Scientist: The residue that catches my eye is a methionine, a long, flexible, nonpolar side chain set in a loop beside a pair of serines. It belongs to our target, a bacterial DUF3347 domain-containing protein.

The target sequence is: MKKIFFMIALITAIFTQSGFAQQKNDQPAALLLSYYSIKDALIADNAKLAAVKAAEFVKTLNGGDYKTIDAAQQKTLTENAGKIAASNELKSQRDYFAVLSTHIIALAKTSRLSAEPVYELYCPMKKSSWLSNKQAIRNPYFGSSMLTCGKVSETIK

The starting design, an 82-residue minibinder, is: GEEEESEEDEEEELREELEDDLYIIGELERSMRRKSARLRELAKLGEDGAEEAAKIRKQLRDHREFYKEYKADVAELRRRLQ

Modelled complex:
């Protein structure tokens, strides 16, 4: 039983490694997952992690050939994620995350970023939106201070 | 005409802002209740709860300031809608 589980885990790791090698086409699913990593770091009130994940987002964006992302969109995504990566303060990071989220949401509405539905959520207190793979309200603008503040404003299929 | 339509649009925007403010006030009230209850539990832990308690006290101070601001906004919005 343990040897069988080890062999299954090894096969899974090889498959996921091969999957990463296929991320050079017009399918921005990796970009969306990278955006969620920034969101989750801000939910956790973790400025250092948010900066690291934002730098990874920029690398993911620059490493792909995204036909659904024009040059102006790529510039704006890069600039705002880069500003998150360059900051060590949650307030500044959350302000730039609001702008980044506006552009990711616009992209999600004009392109299919995921096979699964994604949710646009709105925080009236921040007057800003974010995108999530879950309907549950976990607010990246306030984190532990106001974790459940917000509402689902749209389901994007 | 256009002036009447613009005034109706402005009133609807004020009513939407009022609804958002009332929602925020409700969320702040619920959050302050939960955080106050958590502070009471953390007091039982002494030094083991001190770091979290300090974080929550700061959050409560911020919540009280937001609450005051949103209550004032609601009062003003209600005056403008009468």
């Amino acid at each position: 039983m343990k040897k069988i589980f080890f062999m299954i885990a090894l096969i899974t790791a090889i498959f996921t490694q091969s999957g990463f090698a296929q991320q050079k086409n017009d399918q921005p699913a990796a970009l969306l997952l990278s955006y969620y990593s920034i969101k989750d770091a801000l939910i956790a009130d973790n400025a250092k992690l948010a900066a690291v994940k934002a730098a990874e987002f920029v690398k993911t964006l620059n490493g792909g050939d995204y036909k659904t992302i024009d040059a102006a969109q790529q510039k704006t995504l890069t600039e705002n994620a880069g500003k998150i990566a360059a900051s060590n303060e949650l307030k500044s990071q959350r302000d730039y995350f609001a702008v980044l989220s506006t552009h990711i949401i616009a992209l999600a509405k004009t392109s299919r970023l995921s096979a699964e539905p994604v949710y646009e959520l709105y925080c009236p207190m921040k007057k800003s939106s974010w995108l999530s793979n879950k309907q549950a309200i976990r607010n990246p603008y306030f984190g532990s201070s106001m974790l459940t503040c917000g509402k689902v404003s749209e389901t994007i299929k | 005409g256009e002036e009447e339509e613009s005034e109706e649009d402005e009133e609807e925007e004020l009513r939407e802002e009022l609804e958002d403010d009332l929602y925020i006030i409700g969320e702040l009230e619920r959050s302050m209740r939960r955080k106050s209850a958590r502070l009471r539990e953390l007091a039982k832990l002494g030094e083991d709860g001190a770091e979290e308690a300090a974080k929550i006290r700061k959050q409560l101070r911020d919540h009280r300031e937001f609450y005051k601001e949103y209550k004032a906004d609601v009062a003003e919005l209600r005056r403008r809608l009468q």

How does the binder meet that loop?

Colleague: The methionine is the target's M146. The binder's two helices lie against it, the neighbouring S144 and S145, and another loop carrying P124 and M125. At the edges, binder D20 and K55 form salt bridges with target K151 and D45. All the structures and outcomes here are computed, from predictions judged at the interface, rather than measured.

Scientist: Take Y23V. The binder's Y23, in helix 1, rests against target P124 and hydrogen-bonds to the backbone of G150. What does valine do?

Colleague: It makes a much poorer predicted binder, with no dependable placement on the target. Valine probably lacks the reach to cover the proline, and it has no hydroxyl to offer the backbone.

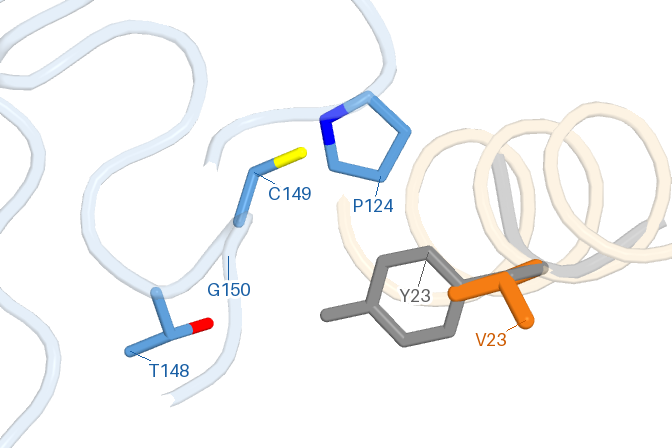
Y23V is laid onto the earlier design's pose near target P124 and G150, with the old side chain gray, the new one orange and target residues blue. Dashes in these pictures mark polar contacts in a single prediction; the description keeps to bonds found in a majority of the models.

Scientist: What about Y70R? The binder's Y70, in helix 2, lies against target M125.

Colleague: That is a predicted loss. The arginine keeps no consistent contact with the target. An aromatic face suits methionine's sulfur and methyl group, and a flexible, charged chain is likely a weak substitute.

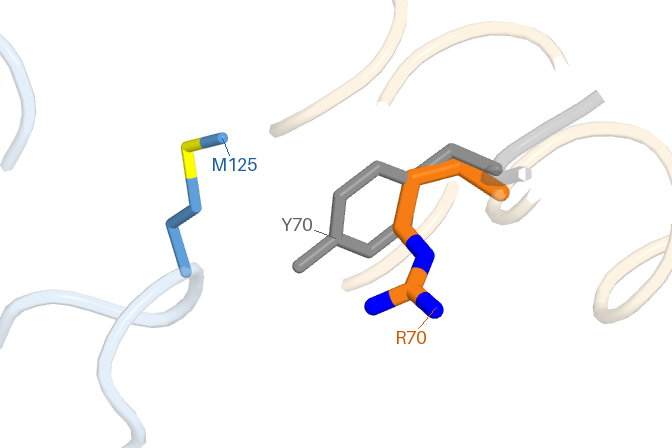
Y70R is shown with target M125.

Scientist: Binder L28, in helix 1, touches target M146. Suppose we make L28R.

Colleague: The predicted loss is large, and the way the two proteins meet becomes uncertain. The likely cost is putting a charge where two nonpolar side chains were in contact.

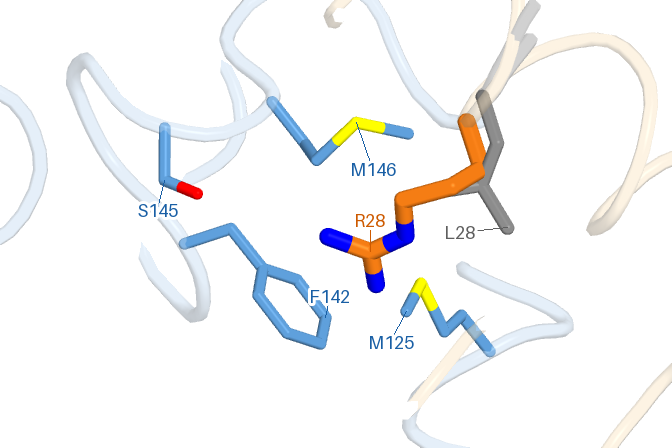
L28R is laid onto the earlier design's pose near target M125, F142 and M146.

Scientist: H63Y changes helix 2, where the binder's histidine hydrogen-bonds to the backbone of target S145 and nestles against S145 and M146.

Colleague: This variant is a far poorer predicted binder and has no trustworthy pose. Tyrosine keeps a ring, but its polar group sits farther out, so it probably cannot make the same bond without crowding the loop.

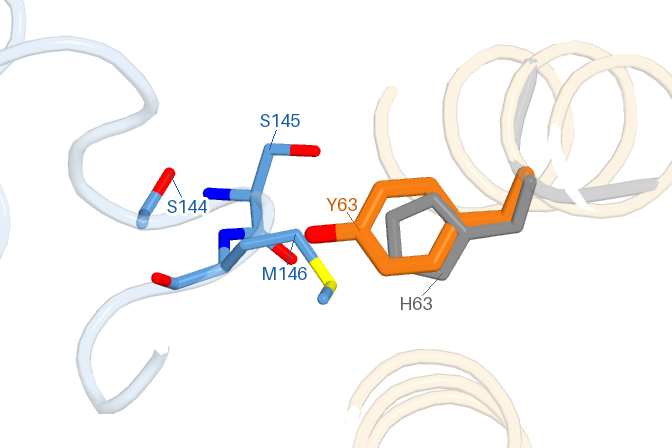
H63Y is laid onto the earlier design's pose beside target S144, S145 and M146.

Scientist: And L28N, at the binder leucine that meets target M146?

Colleague: A large predicted loss, with the binder's position left unresolved. Asparagine is uncharged and close to leucine in size, so charge and length cannot be the whole explanation at this position. Losing the nonpolar surface would account for both changes.

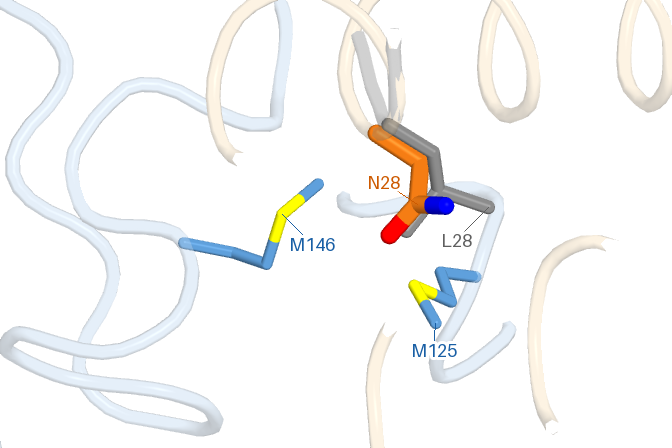
L28N is laid onto the earlier design's pose near target M125 and M146.

Scientist: How does H63R fare, replacing the histidine that bonds to target S145 and touches M146?

Colleague: It is a much poorer predicted binder, again without a clear pose. Arginine can donate hydrogen bonds, but like tyrosine it is longer than histidine. The spot seems to need a compact side chain with its donor at the right distance.

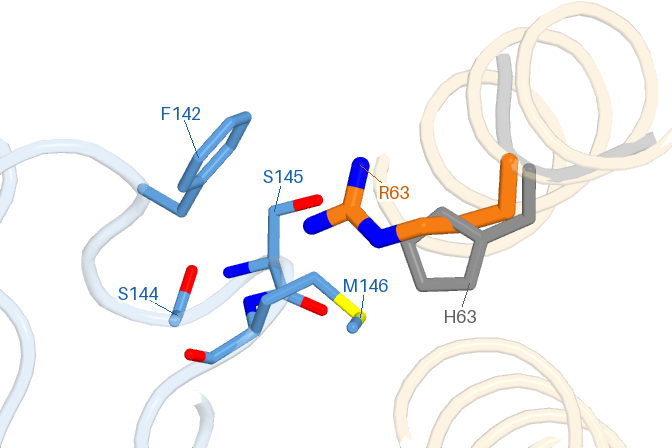
H63R is laid onto the earlier design's pose near target F142, S145 and M146.

Scientist: Binder K35, in helix 1, hydrogen-bonds to the backbone of target S144 and S145 and leans on S145. What follows from K35Q?

Colleague: A predicted loss, and the modelled placement is no longer reliable. Lysine's charged tip can donate to several backbone carbonyls at once, which the shorter, neutral glutamine probably cannot match.

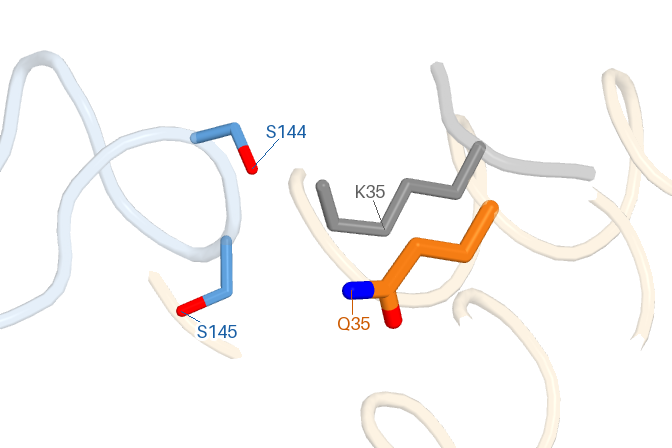
K35Q is shown with target S144 and S145.

Scientist: One turn back along that helix is S31F. The binder's serine hydrogen-bonds to the backbone of target S145.

Colleague: Phenylalanine gives a far poorer predicted binder, with no settled pose. The hydroxyl is gone, and a large ring likely has too little room where the helix runs close to the loop.

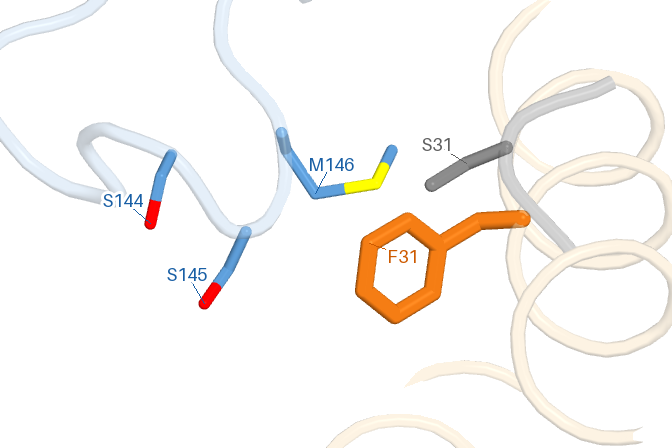
S31F is shown beside target S144, S145 and M146.

Scientist: Then there is Q59Y. Binder Q59, in helix 2, hydrogen-bonds to target S144 and touches S145.

Colleague: That brings a large predicted loss and leaves the docking in doubt. A flexible amide can adjust to a serine's position, whereas a rigid ring presumably fits this polar patch badly.

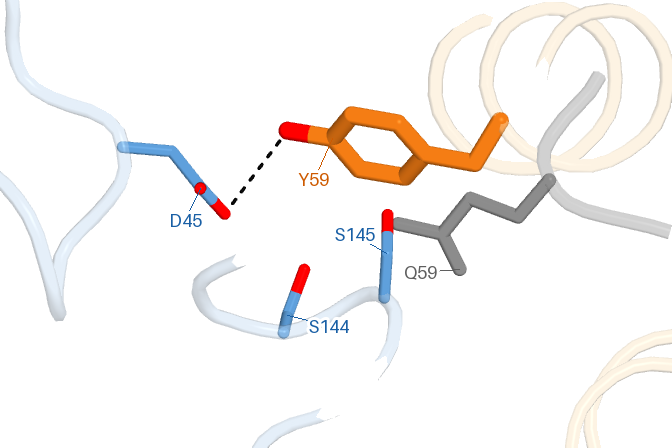
Q59Y is shown with target D45, S144 and S145.

Scientist: What happens with E27Y? The binder's glutamate, in helix 1, only grazes target M146, T148 and C149.

Colleague: The variant is a much better predicted binder and becomes the running best, so E27Y carries forward. The tyrosine settles against all of those residues and hydrogen-bonds to both the backbone and side chain of T148. Its ring probably fills a largely nonpolar space that glutamate used poorly, with the hydroxyl anchoring it. The gain comes even though binder S31 loses its bond to target S145 and K35 no longer leans on that serine.

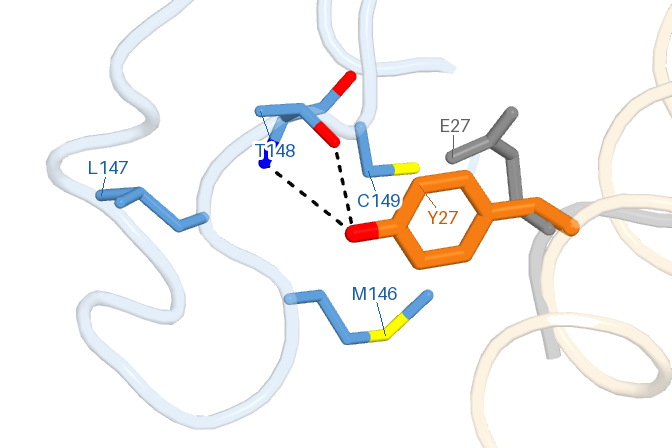
E27Y is shown with target M146, L147, T148 and C149.

Scientist: With Y27 in place, consider I24Y. Binder I24, in helix 1, sits against target P124 and M125.

Colleague: Against the running best, the predicted loss is large, and no convincing pose emerges. Isoleucine may already fill the space beside those residues, leaving a tyrosine to push the helix away.

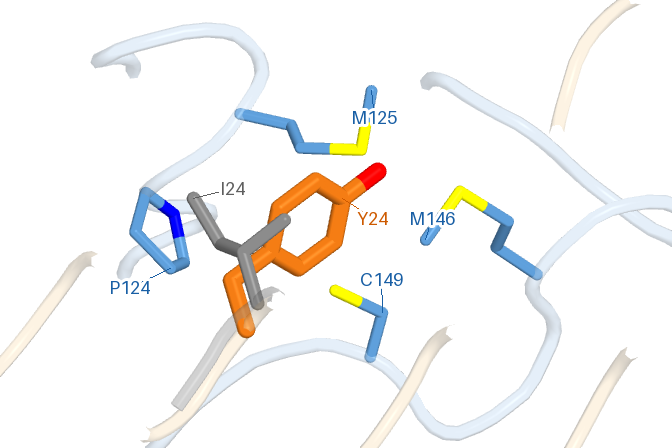
I24Y is laid onto the earlier design's pose near target P124, M125 and M146.

Scientist: Y23F removes the hydroxyl from the binder tyrosine that covers target P124 and bonds to the backbone of G150. What is the result?

Colleague: A poorer predicted binder. The ring still meets P124 and touches G150, but the hydrogen bond is gone. Binder Y27 also loses its bonds to target T148, and L28 its contact with M146. The hydroxyl seems to help hold the whole helix in position, while the milder loss than valine caused in the starting design suggests the ring matters too.

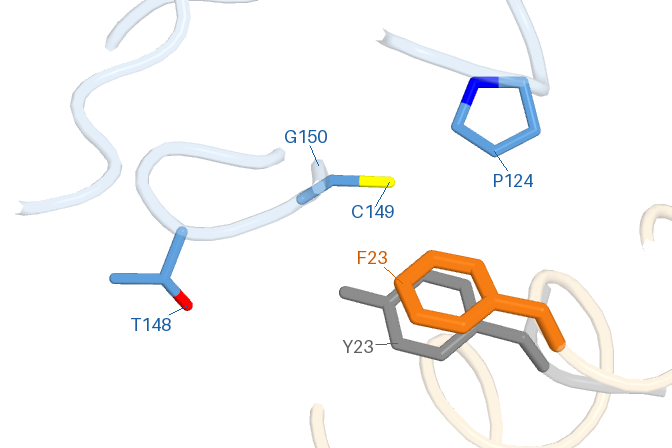
Y23F is shown with target P124, T148, C149 and G150.

Scientist: What does L28K do to the binder leucine's contact with target M146?

Colleague: It gives a large predicted loss, with no credible placement. Lysine has a hydrocarbon stem but ends in a charge. Together with arginine and asparagine, it suggests that polar groups are unwelcome beside this methionine.

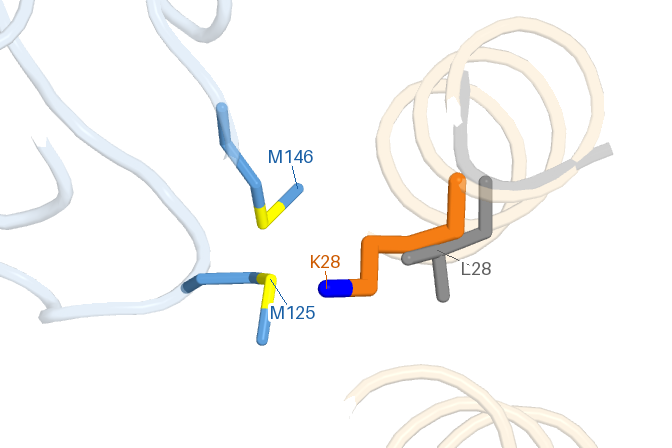
L28K is laid onto the earlier design's pose near target M125 and M146.

Scientist: Binder F66, in helix 2, lies against target M125. How does F66I compare?

Colleague: It is a far poorer predicted binder. Isoleucine still touches M125, though the salt bridge from binder K55 to target D45 disappears. The contacts alone hardly explain so large a drop. Perhaps the smaller, branched side chain seats helix 2 differently from a flat ring.

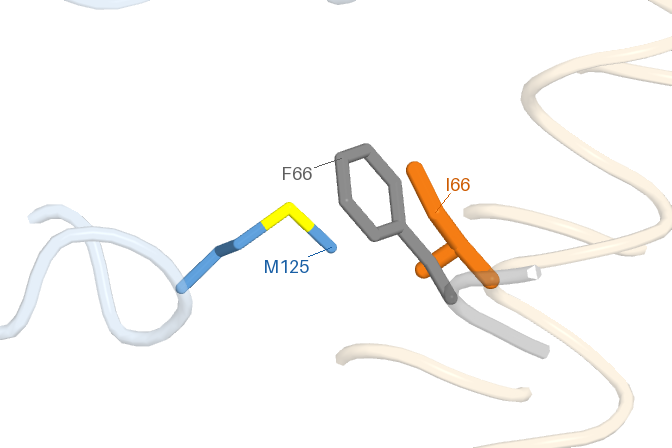
F66I is shown with target M125.

Scientist: Now Y27V, where the binder's tyrosine lies along target M146, T148 and C149 and hydrogen-bonds to T148.

Colleague: Valine brings a large predicted loss, and the pose becomes uncertain. Being nonpolar is apparently not enough here, since valine has neither the ring's reach nor its hydroxyl.

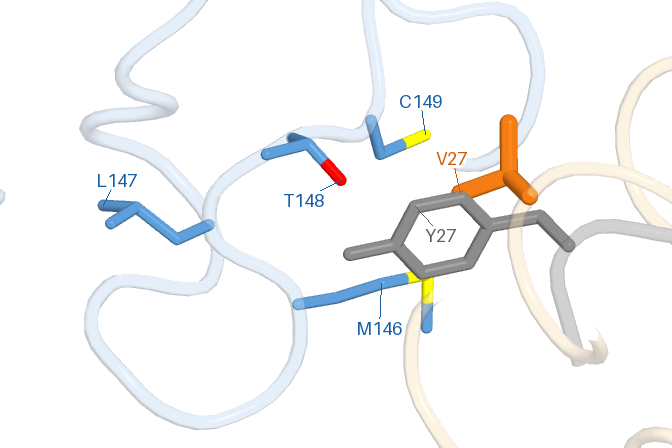
Y27V is shown with target M146, L147, T148 and C149.

Scientist: In the running best, binder K35 still bonds to the backbone of target S144 and S145. What about K35R?

Colleague: That is a much poorer predicted binder. Arginine keeps those backbone bonds, but binder Q59 loses its contacts with target S144 and S145, and K55 loses its salt bridge to D45. The broader tip may displace its neighbours. Since glutamine also loses, lysine's combination of reach, charge and a small tip seems to matter.

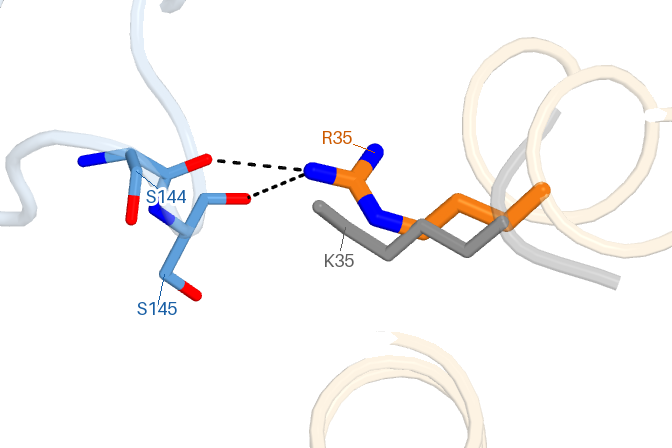
K35R is shown with target S144 and S145.

Scientist: And F66W, at the binder phenylalanine that touches target M125?

Colleague: A predicted gain, so F66W joins E27Y in the running best. Tryptophan keeps the M125 contact and extends to target F142 and M146. Binder Y27 adds a hydrogen bond to the backbone of target L147, and K35 leans on S145 again. The larger ring system may seat the binder more snugly across both loops.

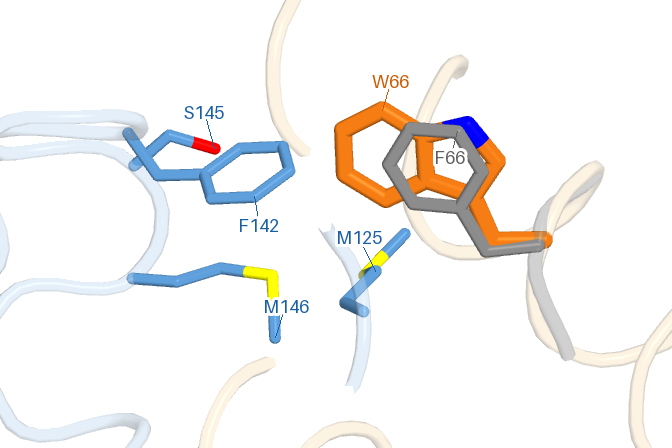
F66W is shown with target M125, F142 and M146.

Scientist: E17N alters a binder glutamate in helix 1 that only brushes target K127. What comes of it?

Colleague: Predicted binding is essentially unchanged, and the running best keeps E17. Asparagine has the same glancing contact with K127, while binder K35 eases off target S145. The opposite charges at this rim probably contribute little.

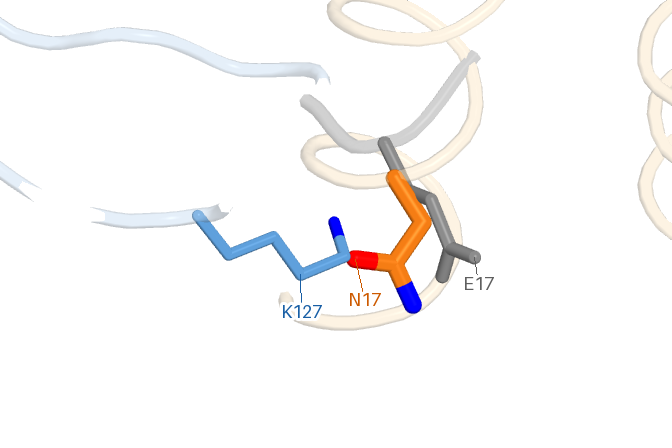
E17N is shown with target K127.

Scientist: What about W66Y? The binder's tryptophan spans target M125, F142 and M146.

Colleague: It is about as good a predicted binder, so W66 stays. Tyrosine touches only M125, which means the extra contacts cannot by themselves explain tryptophan's gain. The position seems to favor an aromatic ring, but the contacts leave it unclear why tyrosine keeps pace.

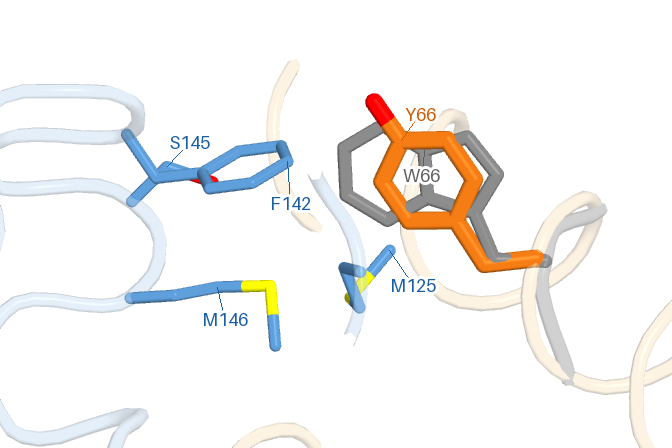
W66Y is shown with target M125, F142 and M146.

Scientist: Which design is best overall?

Colleague: The one carrying E27Y/F66W. It is a much better predicted binder than the starting design, and its interface is modelled with confidence.

Its sequence is: GEEEESEEDEEEELREELEDDLYIIGYLERSMRRKSARLRELAKLGEDGAEEAAKIRKQLRDHREWYKEYKADVAELRRRLQ

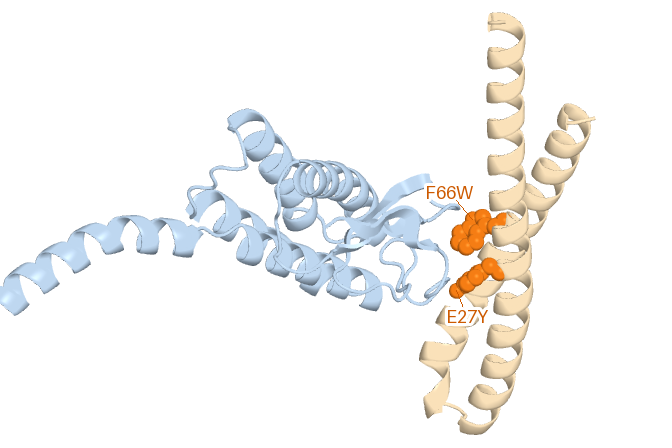
The final complex has the target in pale blue and the binder in pale orange, with the side chains changed by E27Y/F66W as orange spheres.

Scientist: So what does this target want from a binder?

Colleague: The predictions favor nonpolar cover for the target's P124, M125 and M146. On the binder, that means I24 and L28, tryptophan or tyrosine at 66, and an aromatic such as tyrosine at 70. They also favor tyrosines at 23 and 27, each combining a ring contact with hydrogen bonding to the target's loop, at G150 and around T148 respectively.

Around the target's S144 and S145, they favor closely fitted polar side chains, namely the binder's K35, Q59 and H63, with a small residue at 31. Binder D20 and K55 keep their salt bridges to target K151 and D45, though no variant changes them directly, and position 17 appears tolerant.

The predictions argue against polar or charged residues at binder position 28, arginine at 70, small branched side chains at 23, 27 or 66, and extra bulk at 24, 31, 59 or 63. Even arginine for lysine at 35 is disfavored, so near the target's serines shape appears to count as much as charge.